The binder covers a largely hydrophobic surface on a DUF4166 domain-containing protein from Xanthomonadales. Helices, strands and loops all contribute to this patch, which has aromatic and aliphatic side chains along with some arginines.

Target sequence: MSADTLYRQILGNEFAALDDPLRRFHSLRGHHRLRGRCTVHGAESLFGRIVCALLRLPRAVSEAPFAFELEASPAREIWTRRFSSRTMRSRLDATADGQLRERLGLATLAFSLAADAGKLSMRLQSIRVLGLPWPRRWFPEVWALERGDGGRFCFDVGARMPGFGALVAYSGYLELDAPGQPA

The starting design, a 93-residue minibinder that meets the target with helices 1 and 3: SNEEKLAELFFKLVALLLQHIDVLAKLEEGDDENREEKEAEARKLAGQIFEAAAETRAQIPKANVSEKTKSYIEFFASFGVFIATAGLKKLAQ

Backbone model:
Amino acid sequence: MSADTLYRQILGNEFAALDDPLRRFHSLRGHHRLRGRCTVHGAESLFGRIVCALLRLPRAVSEAPFAFELEASPAREIWTRRFSSRTMRSRLDATADGQLRERLGLATLAFSLAADAGKLSMRLQSIRVLGLPWPRRWFPEVWALERGDGGRFCFDVGARMPGFGALVAYSGYLELDAPGQPA
Amino acid sequence: SNEEKLAELFFKLVALLLQHIDVLAKLEEGDDENREEKEAEARKLAGQIFEAAAETRAQIPKANVSEKTKSYIEFFASFGVFIATAGLKKLAQ
């Protein structure tokens, strides 16, 4: 079994091109607790509310405290994002063709990963909900970007659909050098 | 009125959909103390969604609303059927 982390395996040679905070974060093994801040932009449409329910996303909040727990092995990672209002849990692994697969709420997402100018971009390749393929005519436009900023792991993620506006959007950071809280 | 009836049916569909998603999410999270009861509830909600979607679709042409509104409501009916179908398939394994 490879000693590389999940993201190192998927990115291969591109991993070294990531900003230092991204390399540090995606090299973590075992159990870690990190803290930061996150802004969640609430869904403004009825369908956006349904998407938030499907993905178990938190309610709108402006730059609130954000706790993060990681359980990382070469085969999989479990991300637990703790907001004041809700806990959001993701299970991550790799597909056979080298994409990042994320299980979140009732959805399974697959992303291709790329490094560009030190940033990690994630492009949505497939969506399954409760095991069924999401209809192509309903595919959202997705942005998903990670970047380093000093000692911070920064993220900016969202989705929109024509006729429904933004379905979900959140951005923020985790401090890599800040003292954590006990488990 | 036809428009009031459409609105009533539409909001019923949305409410059922949100309830159904909540039950399915709890089942997926894996704590099984009430699993059999939740599975029965999920099946019941799926049936109610199929019925509400059909009723909503039947009411759309009777209402004097914009084409954009008709398309919007039609989308929710189609989405409701998709979710209810996926949920039943998941429960049957």

All structures and binding outcomes here are computational predictions, and none has been measured. Each variant is compared with the current lead, initially the starting design.

## E28K

Q: Binder E28, on helix 1, forms a salt bridge with target R103 and rests against L106. What does E28K do?

A: The variant is predicted to bind much worse and is dropped. No reliable pose emerges. Reversing the charge probably turns attraction to R103 into repulsion.

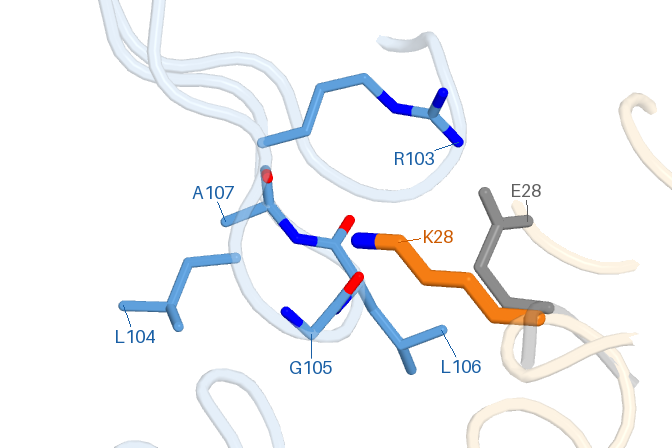
E28K, laid onto the earlier design's pose near target R103 and L106, with the old side chain gray, the new one orange and target residues blue. The close-ups each come from a single predicted structure, whose polar contacts are dashed; the text follows the consensus of the predictions, so the two can differ.

## F10I

Q: Binder F10, on helix 1, lies against target L46. How does F10I fare?

A: Predicted binding is about the same, so F10 stays. I10 only grazes L46, but binder F11 now contacts it, which may compensate.

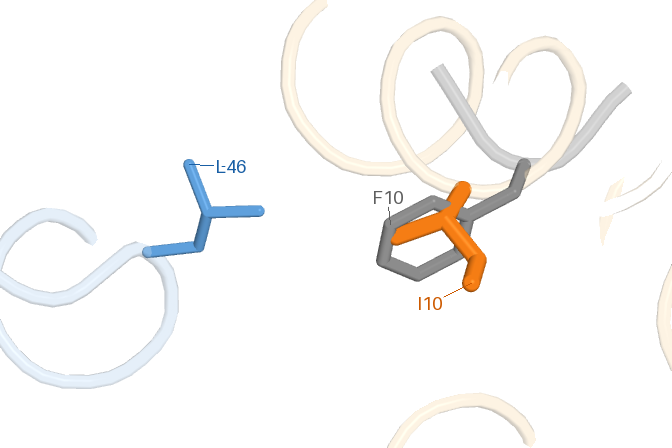
F10I beside target L46.

## F82H

Q: On helix 3, binder F82 nestles among target V129, L132, P133, W134, P135 and W138. What follows from F82H?

A: This variant is predicted to bind far worse, has no dependable pose and is discarded. Histidine's smaller, more polar ring probably suits this nonpolar pocket poorly.

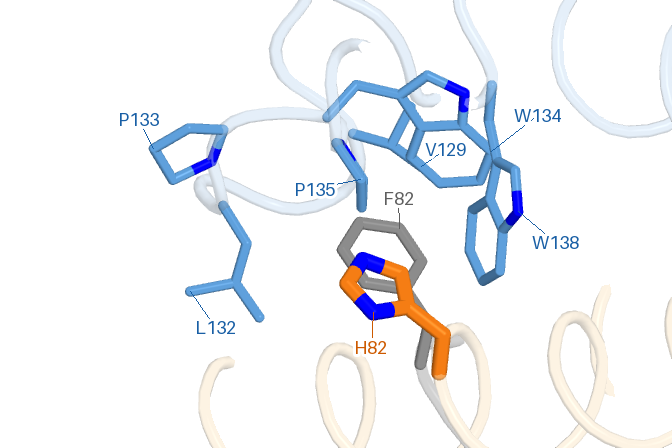
F82H among target V129, L132, P133, W134, P135 and W138.

## Y72K

Q: Binder Y72, on helix 3, touches target F164. What is the effect of Y72K?

A: The variant is predicted to bind better and becomes the current lead. K72 keeps the F164 contact and also touches target G163, hydrogen bonding to its backbone. Lysine's flexible chain may let it lie along the ring while its amine reaches a polar partner.

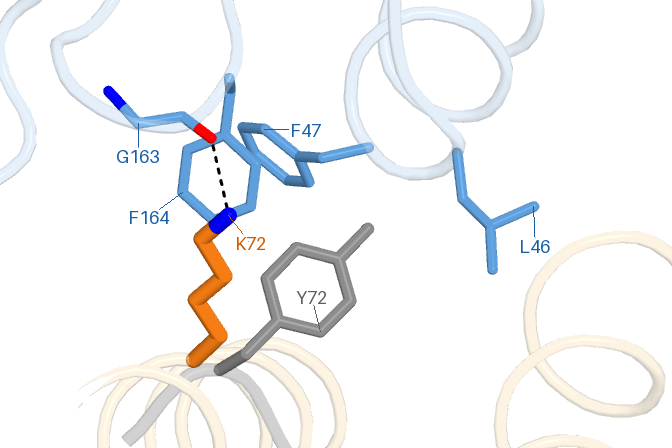
Y72K near target F47, G163 and F164.

## F79W

Q: Binder F79, on helix 3, contacts target F47, I50, L54, W134 and W138. How does F79W compare?

A: It is predicted to bind much worse, and F79 is kept. W79 gains target V51 but loses I50 and L54, while binder K72 leaves target G163 and binder F82 leaves target P133. The larger ring may fit awkwardly and displace its neighbors.

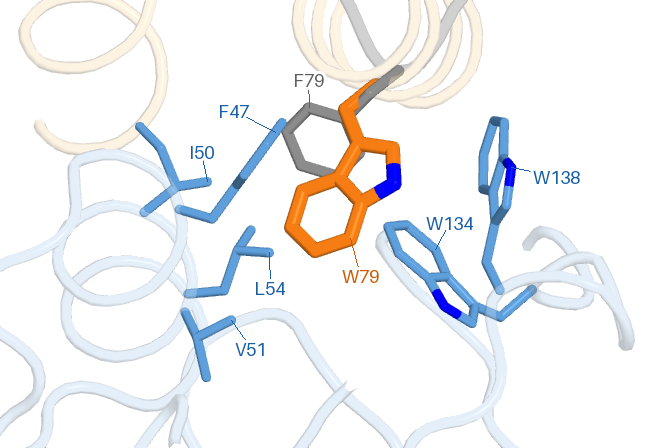
F79W among target F47, I50, V51, L54, W134 and W138.

## F79K

Q: With binder F79 still among those hydrophobic target residues, what does F79K do?

A: The variant is predicted to bind worse and is set aside. The binder adopts a different pose, in which K79 has no consistent contact with the target. Burying a charge in the original site would likely be costly, so both size and polarity seem to matter here.

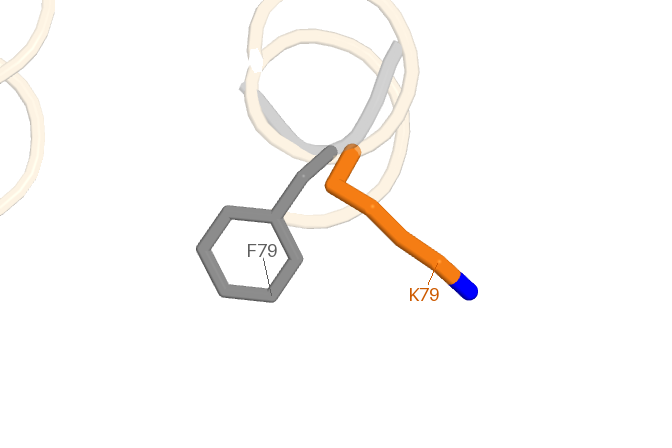
F79K, with the old binder laid onto the variant's pose and no target residue near enough to draw.

## L18K

Q: Binder L18, on helix 1, sits against target I50. What happens with L18K?

A: Predicted to bind better, this variant takes over as the current lead, carrying both Y72K and L18K. K18 only brushes target L54. Binder F10 moves from target L46 to F47 and I50, and binder V14 also gains I50. The benefit may come from this resettling of helix 1, since the lysine itself touches so little.

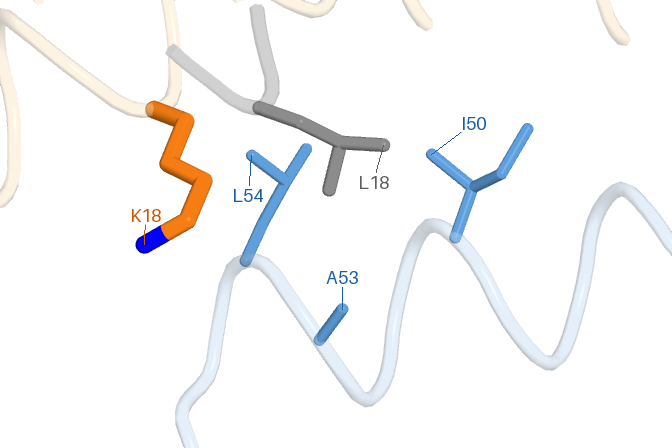
L18K near target I50, A53 and L54.

## K72V

Q: In the current lead, binder K72 rests on target F47 and F164. How does K72V fare?

A: The variant is predicted to bind far worse, so K72 stays. V72 touches the same residues, and the contacts explain little, although binder F79 loses target W138. Valine is short, cannot hydrogen bond through its side chain and is less favorable in a helix, any of which could contribute.

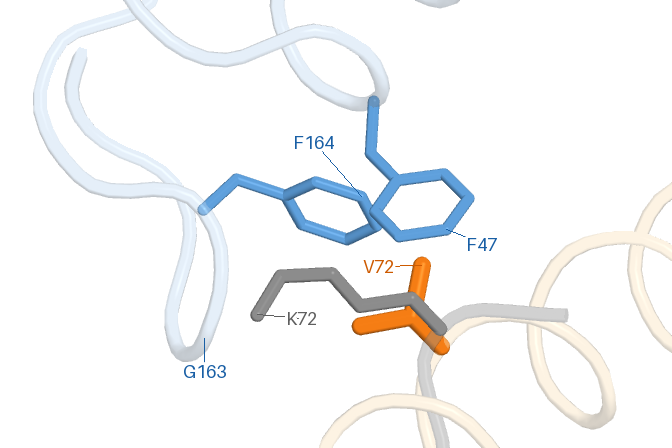
K72V near target F47, G163 and F164.

## F76V

Q: Binder F76, on helix 3, now contacts target F47, I50, V51, L54 and F164. What comes of F76V?

A: Much worse binding is predicted, and the edit is dropped. V76 makes no lasting contact with the target. Though hydrophobic, it is probably too small to fill the space the ring occupied.

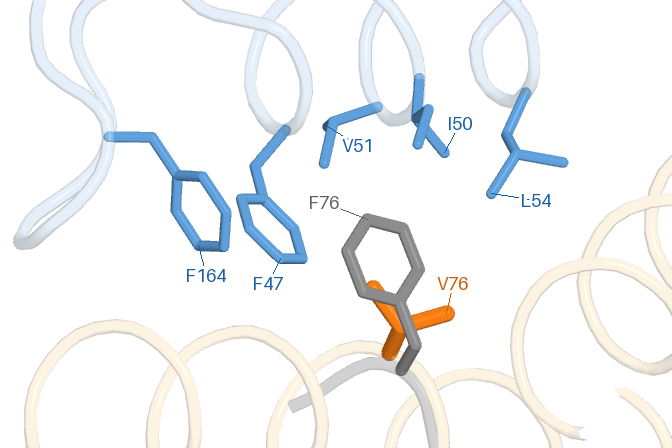
F76V with target F47, I50, V51, L54 and F164.

## F82Q

Q: Binder F82 lies against the target loop around L132 and P135, and against W138. What does F82Q do?

A: The variant is predicted to bind much worse and is not kept. Q82 just skims L132 and P135, and binder S78 and F79 both lose target W138. As with histidine, a polar side chain seems a poor replacement for a broad nonpolar face.

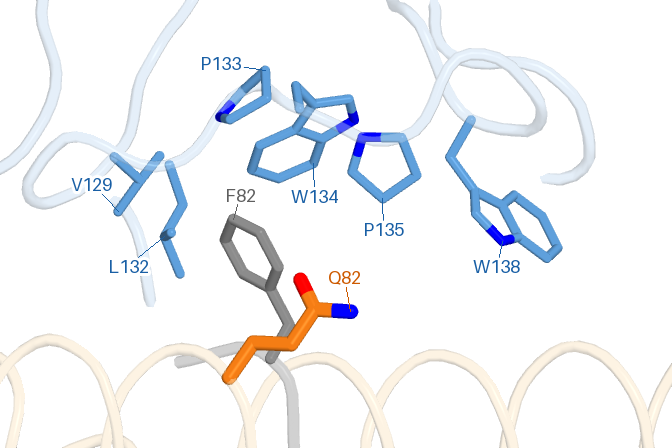
F82Q among target V129, L132, P133, W134, P135 and W138.

## F82W

Q: Binder F82 again starts in the pocket running from target V129 to W138. How does F82W compare?

A: It is predicted to bind about as well, leaving the current lead unchanged. W82 keeps the old contacts except target P133, and binder I83 gains target L130. The pocket appears to accept a large hydrophobic ring, with no evident reward for extra size.

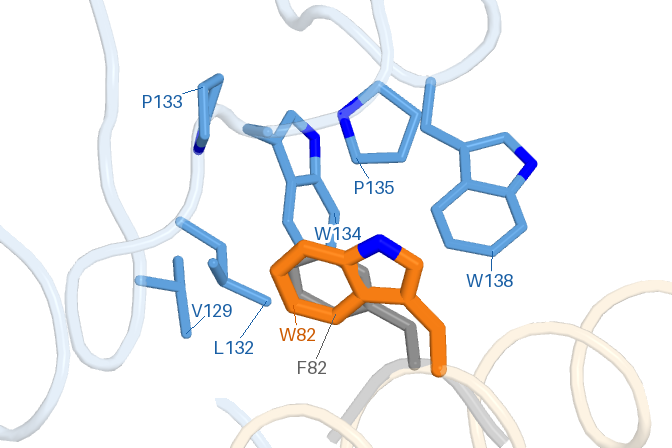
F82W among target V129, L132, P133, W134, P135 and W138.

## F76L

Q: Binder F76 spans target F47, I50, V51, L54 and F164. What is the result of F76L?

A: This variant is predicted to bind far worse, so F76 remains. L76 makes only glancing contact with V51 and L54. Leucine is larger than valine, but apparently still lacks the ring's reach and flat shape.

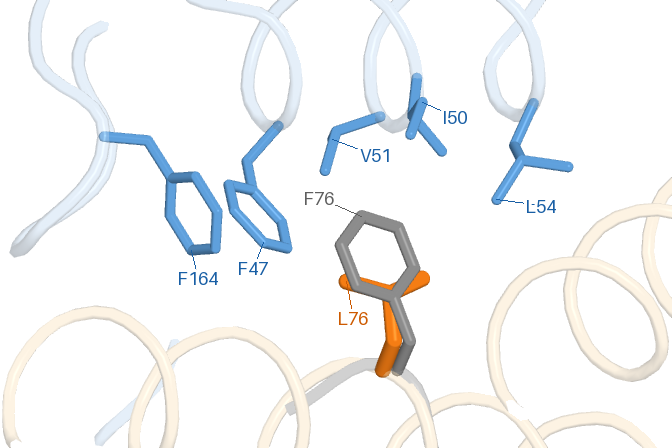
F76L with target F47, I50, V51, L54 and F164.

## F76Q

Q: Binder F76 touches both aromatic and aliphatic side chains in that same target site. What about F76Q?

A: The variant is predicted to bind much worse and is discarded. Q76 retains target F47 and F164 but loses I50, V51 and L54, and binder F10 loses its hold on target F47 and I50. None of the replacements tried covers the whole site, which suggests why phenylalanine is favored.

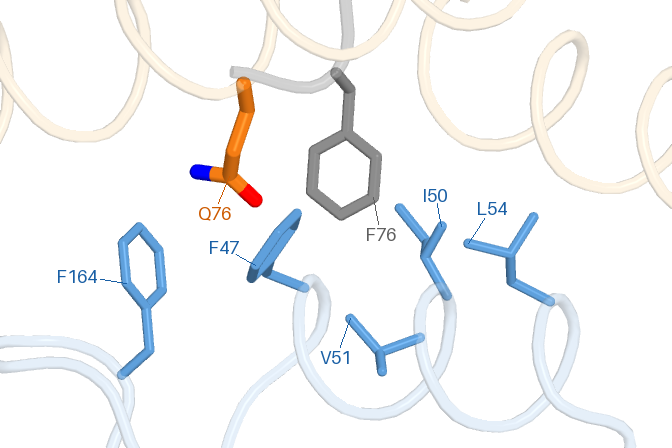
F76Q with target F47, I50, V51, L54 and F164.

## K72H

Q: Binder K72 lies against target F47 and F164. What does K72H do?

A: Predicted binding hardly changes, and K72 is retained. H72 keeps both contacts and hydrogen bonds to the backbone of target G163. Lysine and histidine can each reach that backbone in some models, which may distinguish them from tyrosine and valine. The current lead lacks the bond, however, so it cannot be the whole explanation.

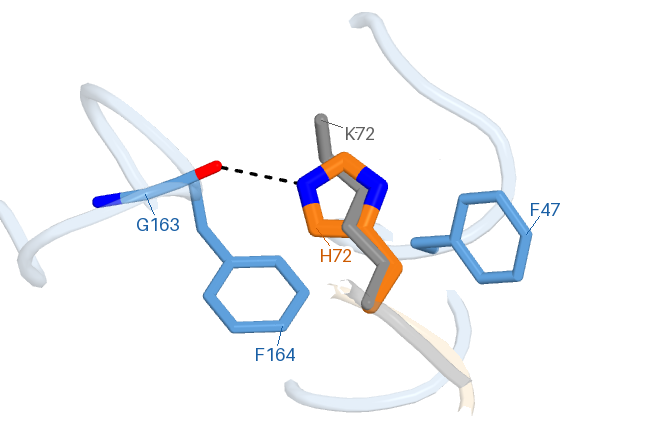
K72H near target F47, G163 and F164.

## F75Y

Q: Binder F75, on helix 3, contacts target W138, M161 and F164. How does F75Y fare?

A: It is predicted to bind far worse and is dropped. Y75 keeps W138 and F164 but loses M161, while binder F79 loses target W138. The added hydroxyl may be hard to accommodate in these snug, nonpolar surroundings.

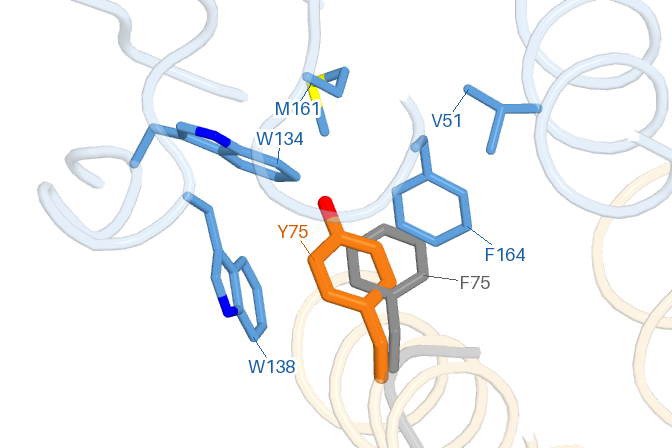
F75Y near target W134, W138, M161 and F164.

## F75M

Q: Binder F75 sits between target W138, M161 and F164. What follows from F75M?

A: The variant is predicted to bind worse, though the drop is smaller than with tyrosine, and F75 stays. M75 holds only F164, while binder F79 picks up target M161 and F164. Methionine preserves the nonpolar character but probably fills the site less well than the ring.

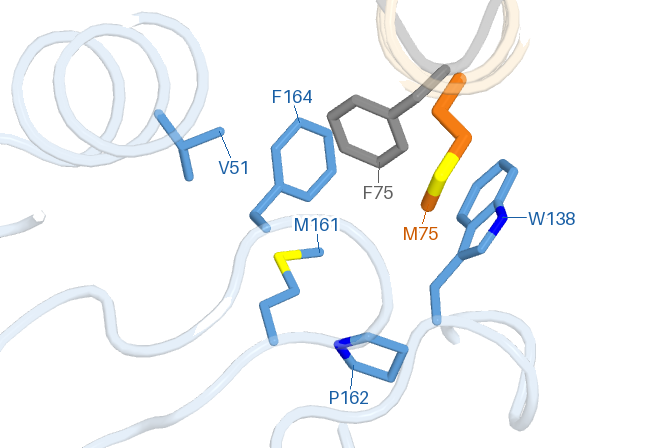
F75M near target W138, M161 and F164.

## What this target wants

The best design overall carries Y72K and L18K and is predicted to bind much better than the start, with a confidently modelled interface.

Final sequence: SNEEKLAELFFKLVALLKQHIDVLAKLEEGDDENREEKEAEARKLAGQIFEAAAETRAQIPKANVSEKTKSKIEFFASFGVFIATAGLKKLAQ

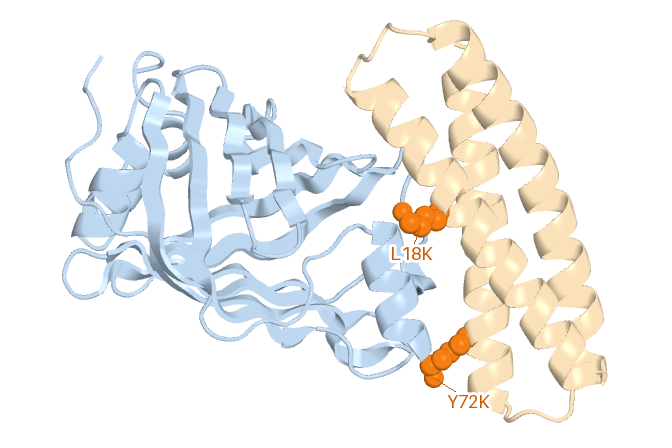
The final complex, with the target pale blue, the binder pale orange and the side chains that differ from the start as orange spheres.

The predictions favor an aromatic core on binder helix 3. F75 meets target W138, M161 and F164; F76 covers target F47, I50, V51, L54 and F164; F79 meets target W134 and W138; and F82 fills the pocket by target L132 and P135. Phenylalanine outperforms every replacement tried at 75, 76 and 79, while 82 also accepts tryptophan.

Around that core, the models favor lysine or histidine at binder 72, lysine over leucine at binder 18, and glutamate at binder 28, facing target R103. Binder 10 tolerates isoleucine, though this is tested only in the starting design.

They argue against smaller or more polar side chains in the core, tryptophan at 79, valine at 72 and a positive charge at 28.